Student: The target is dynein light chain roadblock-type 2 from Lepeophtheirus salmonis, with this sequence: MLVEEMEEKFKRIVSHTRNEDVLGGLIIDEEGSVIKSTLDNKLTETYADFIAELVSNARKLFRNLDDDVTFFRYTTKKFNVMIALDKSFLFVVLTSSYLASNVN

The starting minibinder is: MEPYSIEIELRSGRSLRFRVTEEGLRAPPTEGPLSPEEIAAVVRTLFENVPGYDVRYDPARNLYLLTRR

Predicted complex (target, then binder):
Amino acid sequence: MLVEEMEEKFKRIVSHTRNEDVLGGLIIDEEGSVIKSTLDNKLTETYADFIAELVSNARKLFRNLDDDVTFFRYTTKKFNVMIALDKSFLFVVLTSSYLASNVN
Amino acid sequence: MEPYSIEIELRSGRSLRFRVTEEGLRAPPTEGPLSPEEIAAVVRTLFENVPGYDVRYDPARNLYLLTRR
């Protein structure tokens, strides 16, 4: 997959979020290896391991049901975590809630 | 614990949505064919393995009770 295709996938994911700021992004493989990250190293390692394990367990579950996972979204008052699954890559986008002050 | 939601889209076009509150997780009926046992497996996959919760189902309330370990 070309870097330009990866950027397009990130843009499509972000376009589904209204009134939200992108806080960062992460691209990892199915084993949790980091391909690209905008997060600091500590957060990158924590999120990569966490997400890879979650996705692995979820894919095993749904494949036993003759299906598969294509997208996760965790939504809180403060942030969204969106995980798009494409081939063998996980595209992770973190956005903030628009409710956060942006007066600064 | 702050309320949040989890959405999962599947290759078949089906989607699942879970809303988590202080009472627990309330899973609305889906259009899909998932049995109660399959739904419970999804809830455990999302919460027991990664966030570290114990998951118990209360059938009288149709509610998954989440207790942090």

Tutor: Every structure and outcome here comes from a computational prediction, not an assay.

Student: Say we put Glu7Leu/Leu10Ile into the binder. Gain, loss, or no real change in predicted binding?

Tutor: A large loss. In the binder's first strand, Glu7 pairs its backbone with target Arg73, while Leu10 nestles against target Phe62, Asp67 and Val69. The variant has no reliable bound pose, so its contacts are unknown. Isoleucine branches closer to the backbone and may fit poorly, but either substitution could be responsible.

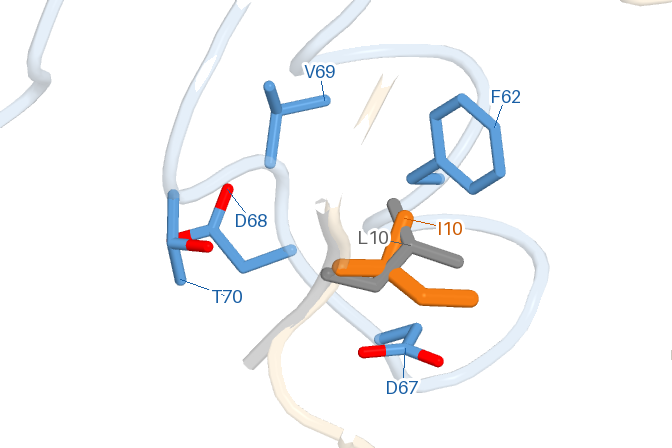
Leu10Ile near target Phe62, Asp67 and Val69, with the old side chain gray, the new one orange and target residues blue. Only one of the repeated predictions is pictured each time, with dashes for its possible hydrogen bonds; some don't hold up in repeat predictions, and the text doesn't count them.

Student: With Ile8Val/Leu46Met, would the binder be expected to hold the target more firmly?

Tutor: No, less firmly. The binder's Ile8, in the first strand, and Leu46, in the helix, both touch target Phe72, and Ile8 also meets Val69. Shortening one and making the other more flexible might loosen this hydrophobic cluster, though the new pose is too uncertain to tell.

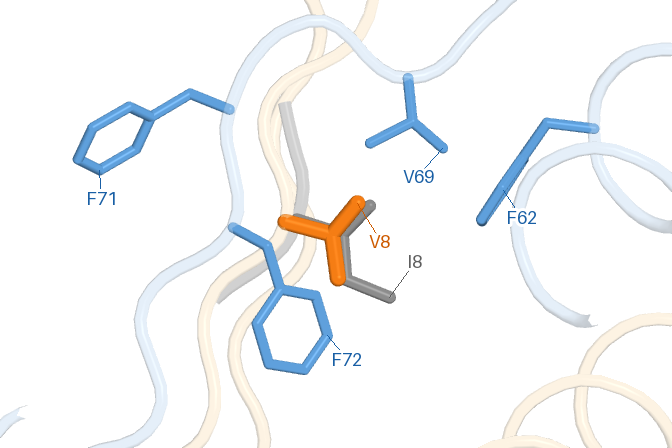
Ile8Val beside target Phe62, Val69 and Phe72.

Student: Would Ala41Val/Thr45Ala be predicted to bind more weakly or more strongly?

Tutor: More weakly, most likely. On the binder's helix, Ala41 grazes target Leu61, and Thr45 rests on target Asn57 and Ala58. Alanine at 45 may give up that packing, or valine at 41 may crowd its neighbors; there is no dependable pose to check.

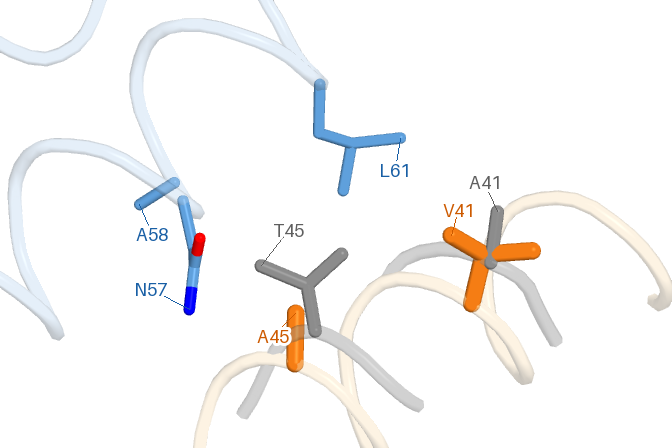
Ala41Val/Thr45Ala facing target Asn57, Ala58 and Leu61.

Student: Is the predicted effect of Ile8Lys/Thr45Val on affinity positive, negative, or null?

Tutor: Strongly negative, and the binder's placement is again uncertain. Lysine brings a charge where Ile8 met target Val69 and Phe72, and burying a charge is usually costly. That is a plausible cause, although binder position 45 also loses its hydroxyl.

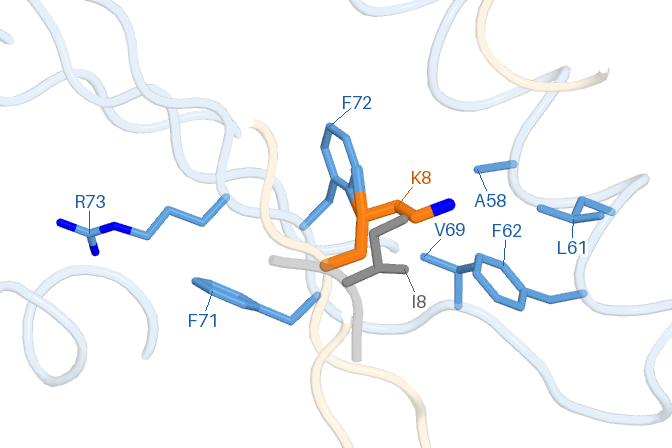
Ile8Lys among target Phe62, Val69 and Phe72.

Student: Does Glu7Asp give the target a stronger predicted partner?

Tutor: No, an equivalent one. The shorter aspartate no longer lies against target Arg73 but keeps the backbone hydrogen bond, which suggests that strand pairing matters more here than side-chain reach. The starting sequence remains the working design.

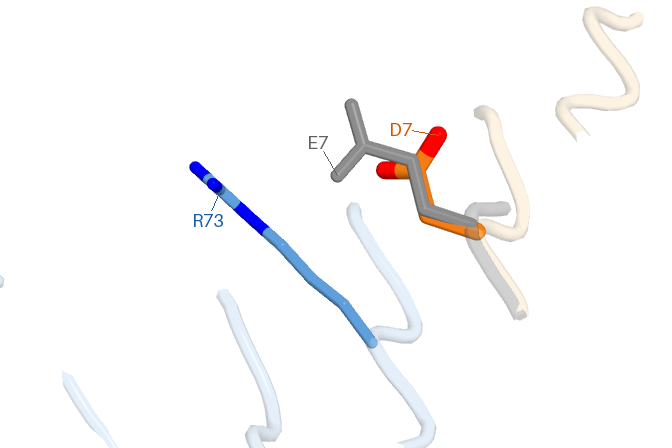
Glu7Asp next to target Arg73.

Student: Would the predictions class Pro51Leu as affinity-enhancing, affinity-reducing, or neutral?

Tutor: Affinity-enhancing, by a wide margin. Pro51, in the binder's helix, only brushes target Phe50, whereas leucine sits properly against the ring. Its neighbors shift too: binder Leu46 trades target Phe72 for Ala58, and binder Val50 trades target Phe50 for Asn57. A longer hydrophobic side chain probably covers this aromatic surface better, and removing proline may relax the backbone. This becomes the working design.

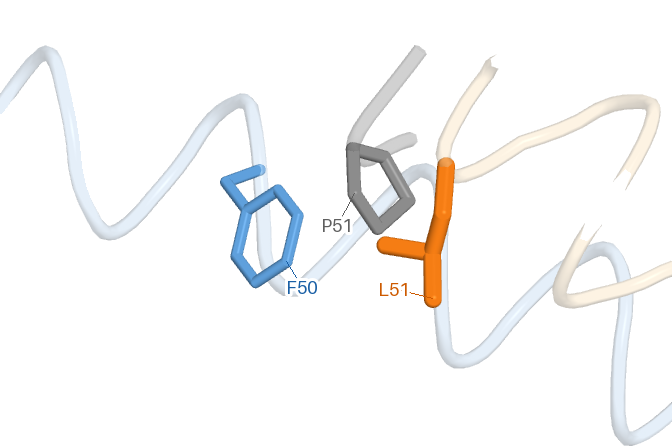
Pro51Leu beside target Phe50.

Student: Suppose we add Leu10Glu/Val42Met. Does predicted binding rise, fall, or hold?

Tutor: It falls sharply. Binder Glu10 still touches target Phe62, but loses Val69 and puts a negative charge near Asp67. In the binder's helix, Met42 keeps valine's contacts with target Leu61 and Phe62. Repulsion and lost hydrophobic packing at position 10 are the likelier explanation, though the pair is not separated.

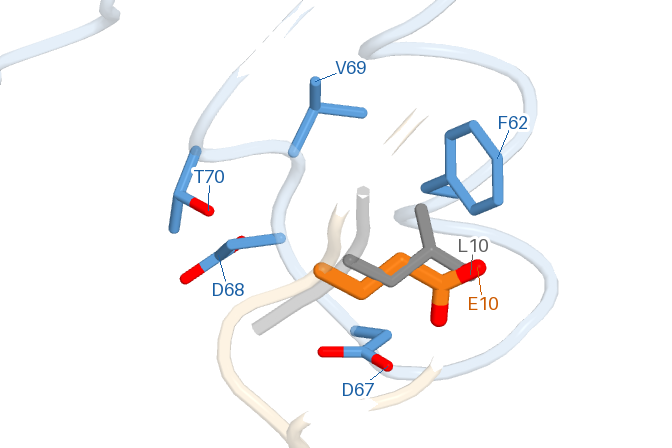
Leu10Glu near target Phe62, Asp67 and Val69.

Student: Would Tyr4Asp/Ser5Ala give a firmer modelled grip?

Tutor: Yes, a firmer one. At the start of the binder's first strand, Tyr4 lay against target Tyr74 and Thr76. Aspartate leaves Tyr74 but pairs its backbone with target Thr75, and makes a salt bridge and a hydrogen bond with Lys77. Binder Ala5 keeps serine's backbone bond to Thr75. Meanwhile binder Met1 settles onto target Tyr47 and Phe50 and bonds to Tyr74. Better anchoring of this end may explain the gain, and both substitutions join the working design.

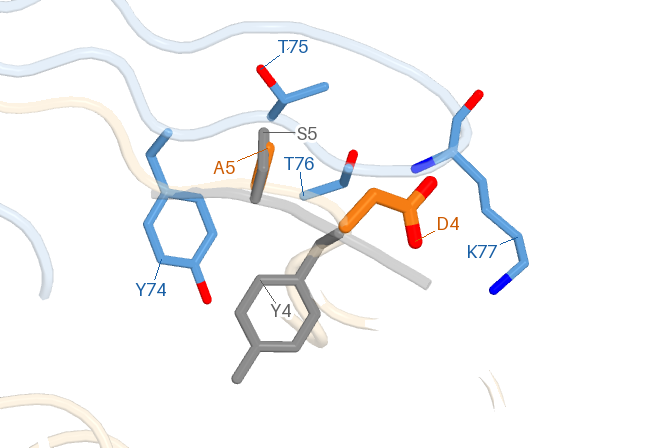
Tyr4Asp/Ser5Ala alongside target Tyr74, Thr75, Thr76 and Lys77.

Student: Is Pro3Ala/Arg11Leu expected to bind more weakly or more strongly than the working design?

Tutor: Much more weakly. Both sit in binder loops. Ala3 touches target Tyr74 as proline did, and Leu11 keeps arginine's backbone bonds to target Asp67 and Asp68 while adding contact with Thr70. These contacts do not explain the drop.

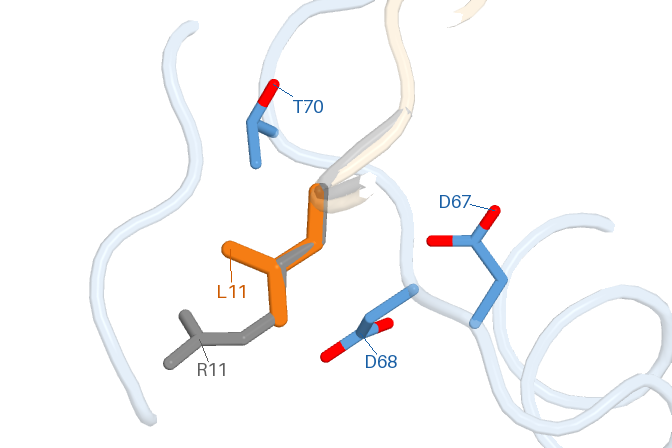
Arg11Leu by target Asp67, Asp68 and Thr70.

Student: What about Pro28Glu/Leu34Phe: a positive, negative, or null effect on computed affinity?

Tutor: Positive. Position 28, in the binder's third strand, has no lasting target contact either way. Binder Leu34, in a loop, hardly reaches target Phe62, but phenylalanine rests against it. Binder Ala41 and Leu46 gain packing with target Leu61 and Phe72, while binder Leu16 and Glu38 lose Phe62 and Leu65. The added aromatic contact is a reasonable explanation, though an indirect effect of Glu28 is possible. Both are carried forward.

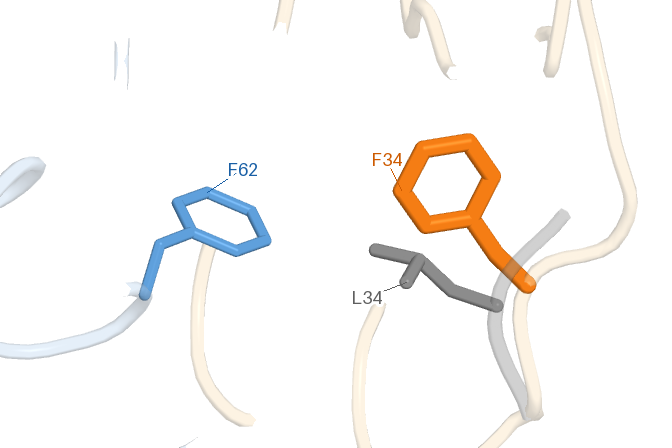
Leu34Phe beside target Phe62.

Student: Could you tell me whether Ala5Lys makes a stronger predicted partner?

Tutor: No, a comparable one. Lysine keeps the backbone bond to target Thr75 and lays its side chain along that residue, to no evident benefit. This position seems to work mainly through its backbone, and alanine stays.

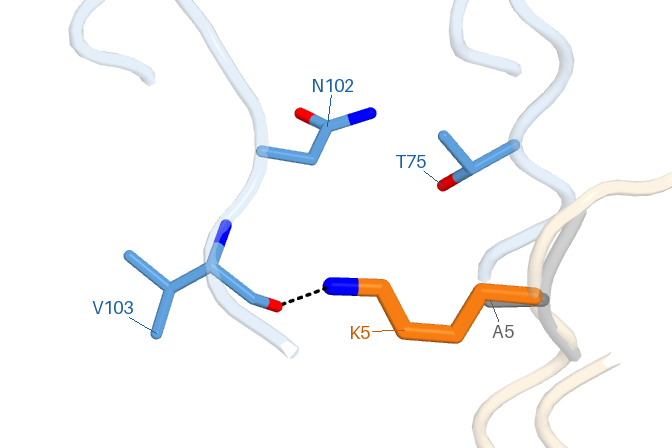
Ala5Lys near target Thr75, Asn102 and Val103.

Student: How do the predictions class Ser12Asn: enhancing, reducing, or neutral?

Tutor: Neutral. In the loop after the binder's first strand, serine and asparagine both hydrogen-bond to target Asp67. Asparagine adds some packing there, while binder Ile8 loses a contact it had acquired with target Phe62. Either small polar side chain appears to serve.

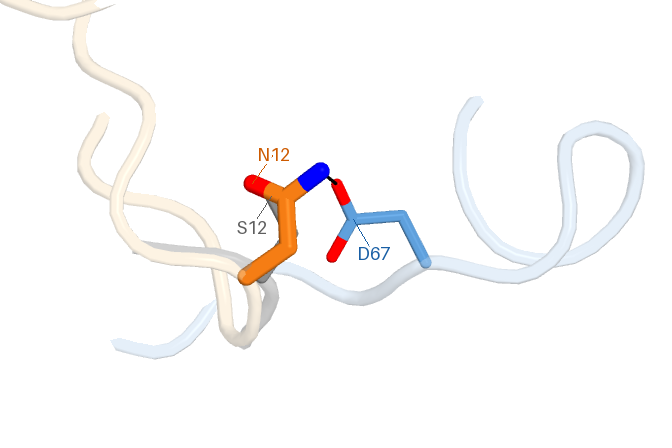
Ser12Asn next to target Asp67.

Student: Say the binder carries Glu7Tyr. A predicted gain, loss, or no real change?

Tutor: No real change. Tyrosine keeps both the backbone bond and the packing with target Arg73 and also reaches Phe71, while binder Ile8 again slips off target Phe62. Extra surface at position 7 seems to buy little.

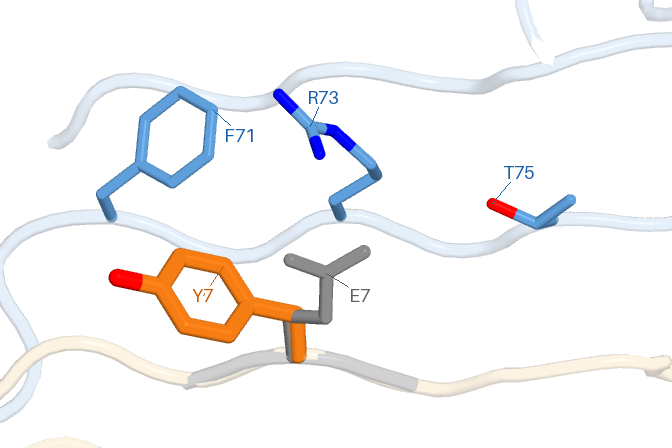
Glu7Tyr by target Phe71, Arg73 and Thr75.

Student: Would Arg11Glu be expected to tighten the binder's hold?

Tutor: No, it holds about as firmly as before. Glutamate brings a like charge near target Asp68, but keeps the backbone bonds to Asp67 and Asp68 and adds contact with Thr70. Tolerating a charge reversal suggests that this position relies chiefly on its backbone.

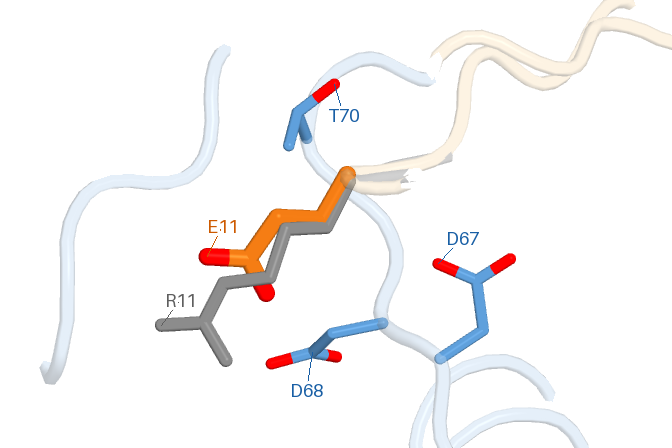
Arg11Glu near target Asp67, Asp68 and Thr70.

Student: Would Met1Val/Ala41Tyr come out weaker or stronger in the model?

Tutor: Weaker, most likely. Binder Met1 spreads across target Tyr47, Phe50 and Tyr74. The shorter valine keeps the hydrogen bond to Tyr74 but trades all that packing for Thr76. Binder Tyr41 keeps target Leu61, adds Leu65 and bonds to Asn64, yet binder Thr45, Leu46 and Val50 each lose a contact. The uncovered aromatic patch, a displaced binder helix, or both could be the cause.

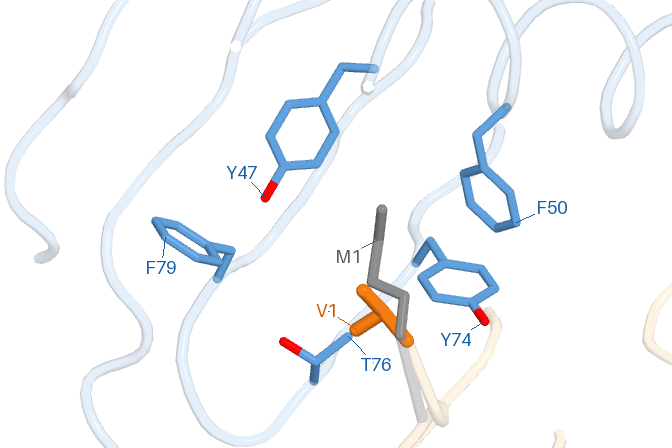
Met1Val among target Tyr47, Phe50, Tyr74 and Thr76.

Student: Is the modelled effect of Glu9Arg/Arg14Lys positive, negative, or null?

Tutor: Null. Binder Arg9 keeps glutamate's backbone bonds to target Thr70 and Phe71, although its charge now lies near target Arg73. In the binder's second strand, Lys14 only skims target Asp67, where arginine made a salt bridge. Neither original charge looks essential.

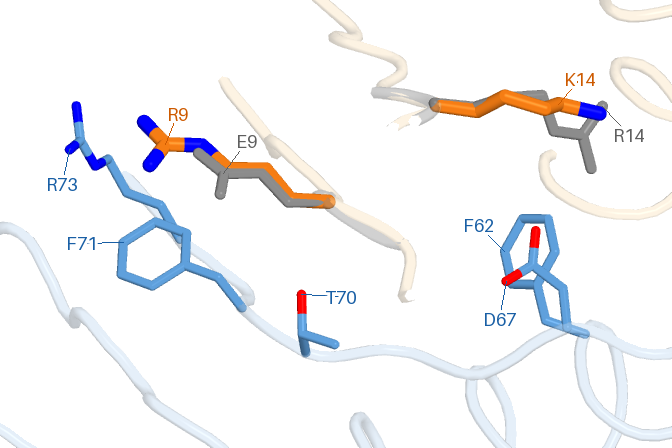
Glu9Arg/Arg14Lys near target Asp67, Thr70, Phe71 and Arg73.

Student: Does Ile6Tyr/Leu10Thr offer the target a stronger partner, as predicted?

Tutor: No, a far weaker one. In the binder's first strand, Tyr6 touches target Phe72 and Tyr74 as isoleucine did. Binder Thr10 keeps target Phe62 and hydrogen-bonds to Asp67, but loses Val69. Binder Met1, Asp4 and Leu51 also lose contacts around target Tyr74 and Thr76. Threonine may underfill leucine's place, and tyrosine may crowd the other end of the strand.

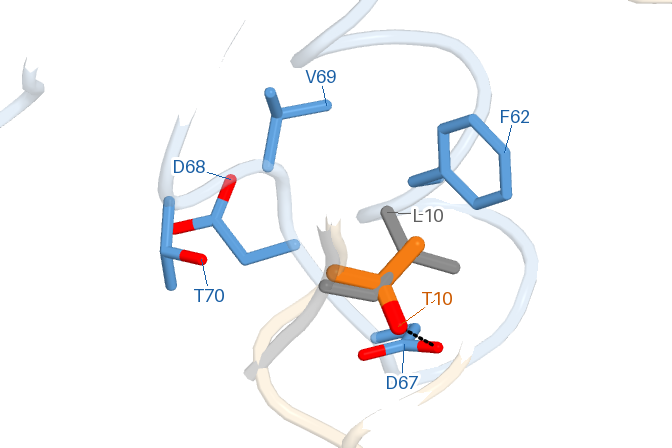
Leu10Thr beside target Phe62, Asp67 and Val69.

Student: Is Ile8Val/Arg11Ile computed to enhance affinity, reduce it, or leave it alone?

Tutor: To leave it about the same. Binder Val8 keeps target Val69 and Phe72 but loses Phe62. Binder Ile11 preserves the backbone bonds and adds packing with target Asp67 and Thr70. So valine can be tolerated at 8, and its earlier loss alongside Leu46Met may reflect the methionine or the different background.

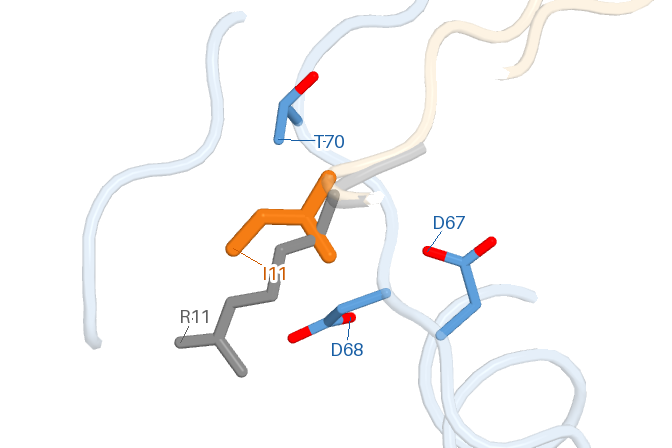
Arg11Ile by target Asp67, Asp68 and Thr70.

Student: Suppose we make Pro3Ile/Glu7Asn. Gain, loss, or no real change in expected binding?

Tutor: No real change. Binder Ile3 keeps target Tyr74 and adds Phe50, while binder Asn7 retains only the backbone bond to target Arg73. Binder Met1, Asp4 and Ile6 each give up a contact, which may offset the new packing.

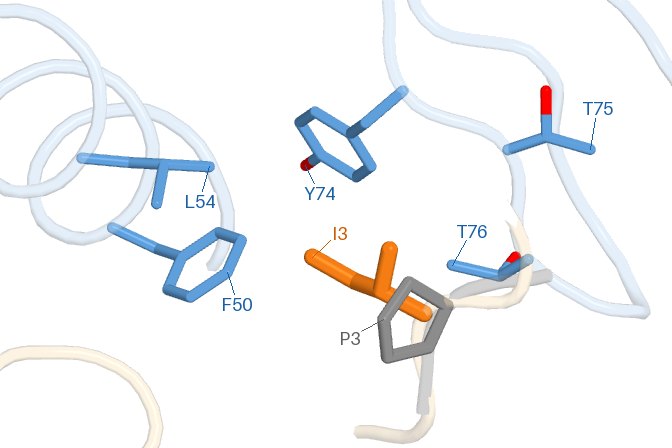
Pro3Ile near target Phe50, Leu54 and Tyr74.

Student: Which design is best overall?

Tutor: The working design with Tyr4Asp/Ser5Ala/Pro28Glu/Leu34Phe/Pro51Leu. It is predicted to bind far better than the start, with a confidently modelled interface. Its sequence is: MEPDAIEIELRSGRSLRFRVTEEGLRAEPTEGPFSPEEIAAVVRTLFENVLGYDVRYDPARNLYLLTRR

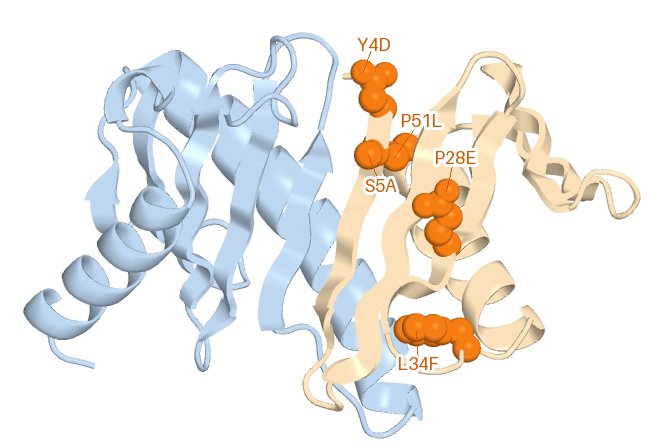
The whole final complex, with the target pale blue, the binder pale orange and side chains that differ from the start as orange spheres.

Student: What does this target want from a binder?

Tutor: The predictions favor a strand that pairs with the target's backbone from Asp68 to Thr75, with hydrophobic side chains covering the neighboring helix. Binder positions 5, 7, 9 and 11 supply backbone bonds and tolerate varied side chains, although Glu7Leu and Arg11Leu each belonged to a pair that fared very poorly.

The packing positions look more demanding. The predictions favor Ile6, Ile8 and especially Leu10 in the binder, facing target Phe62, Val69, Phe72 and Tyr74. Every replacement of Leu10 came with a large loss, though always beside a second substitution. Leucine at binder position 51, against target Phe50, is the clearest single gain. Binder Phe34 on target Phe62 and binder Asp4 beside target Lys77 each arrived in a favorable pair. Also worth keeping are the binder's long Met1 over the aromatic patch, its helix residues Ala41, Val42, Thr45, Leu46 and Val50, and a small hydrogen-bonding residue at 12 for target Asp67.

The predictions argue against a charge at binder positions 8 or 10, a polar residue at 10, proline at 51, and shortening Met1 while enlarging Ala41. Added contacts at the tolerant strand positions brought no predicted gain.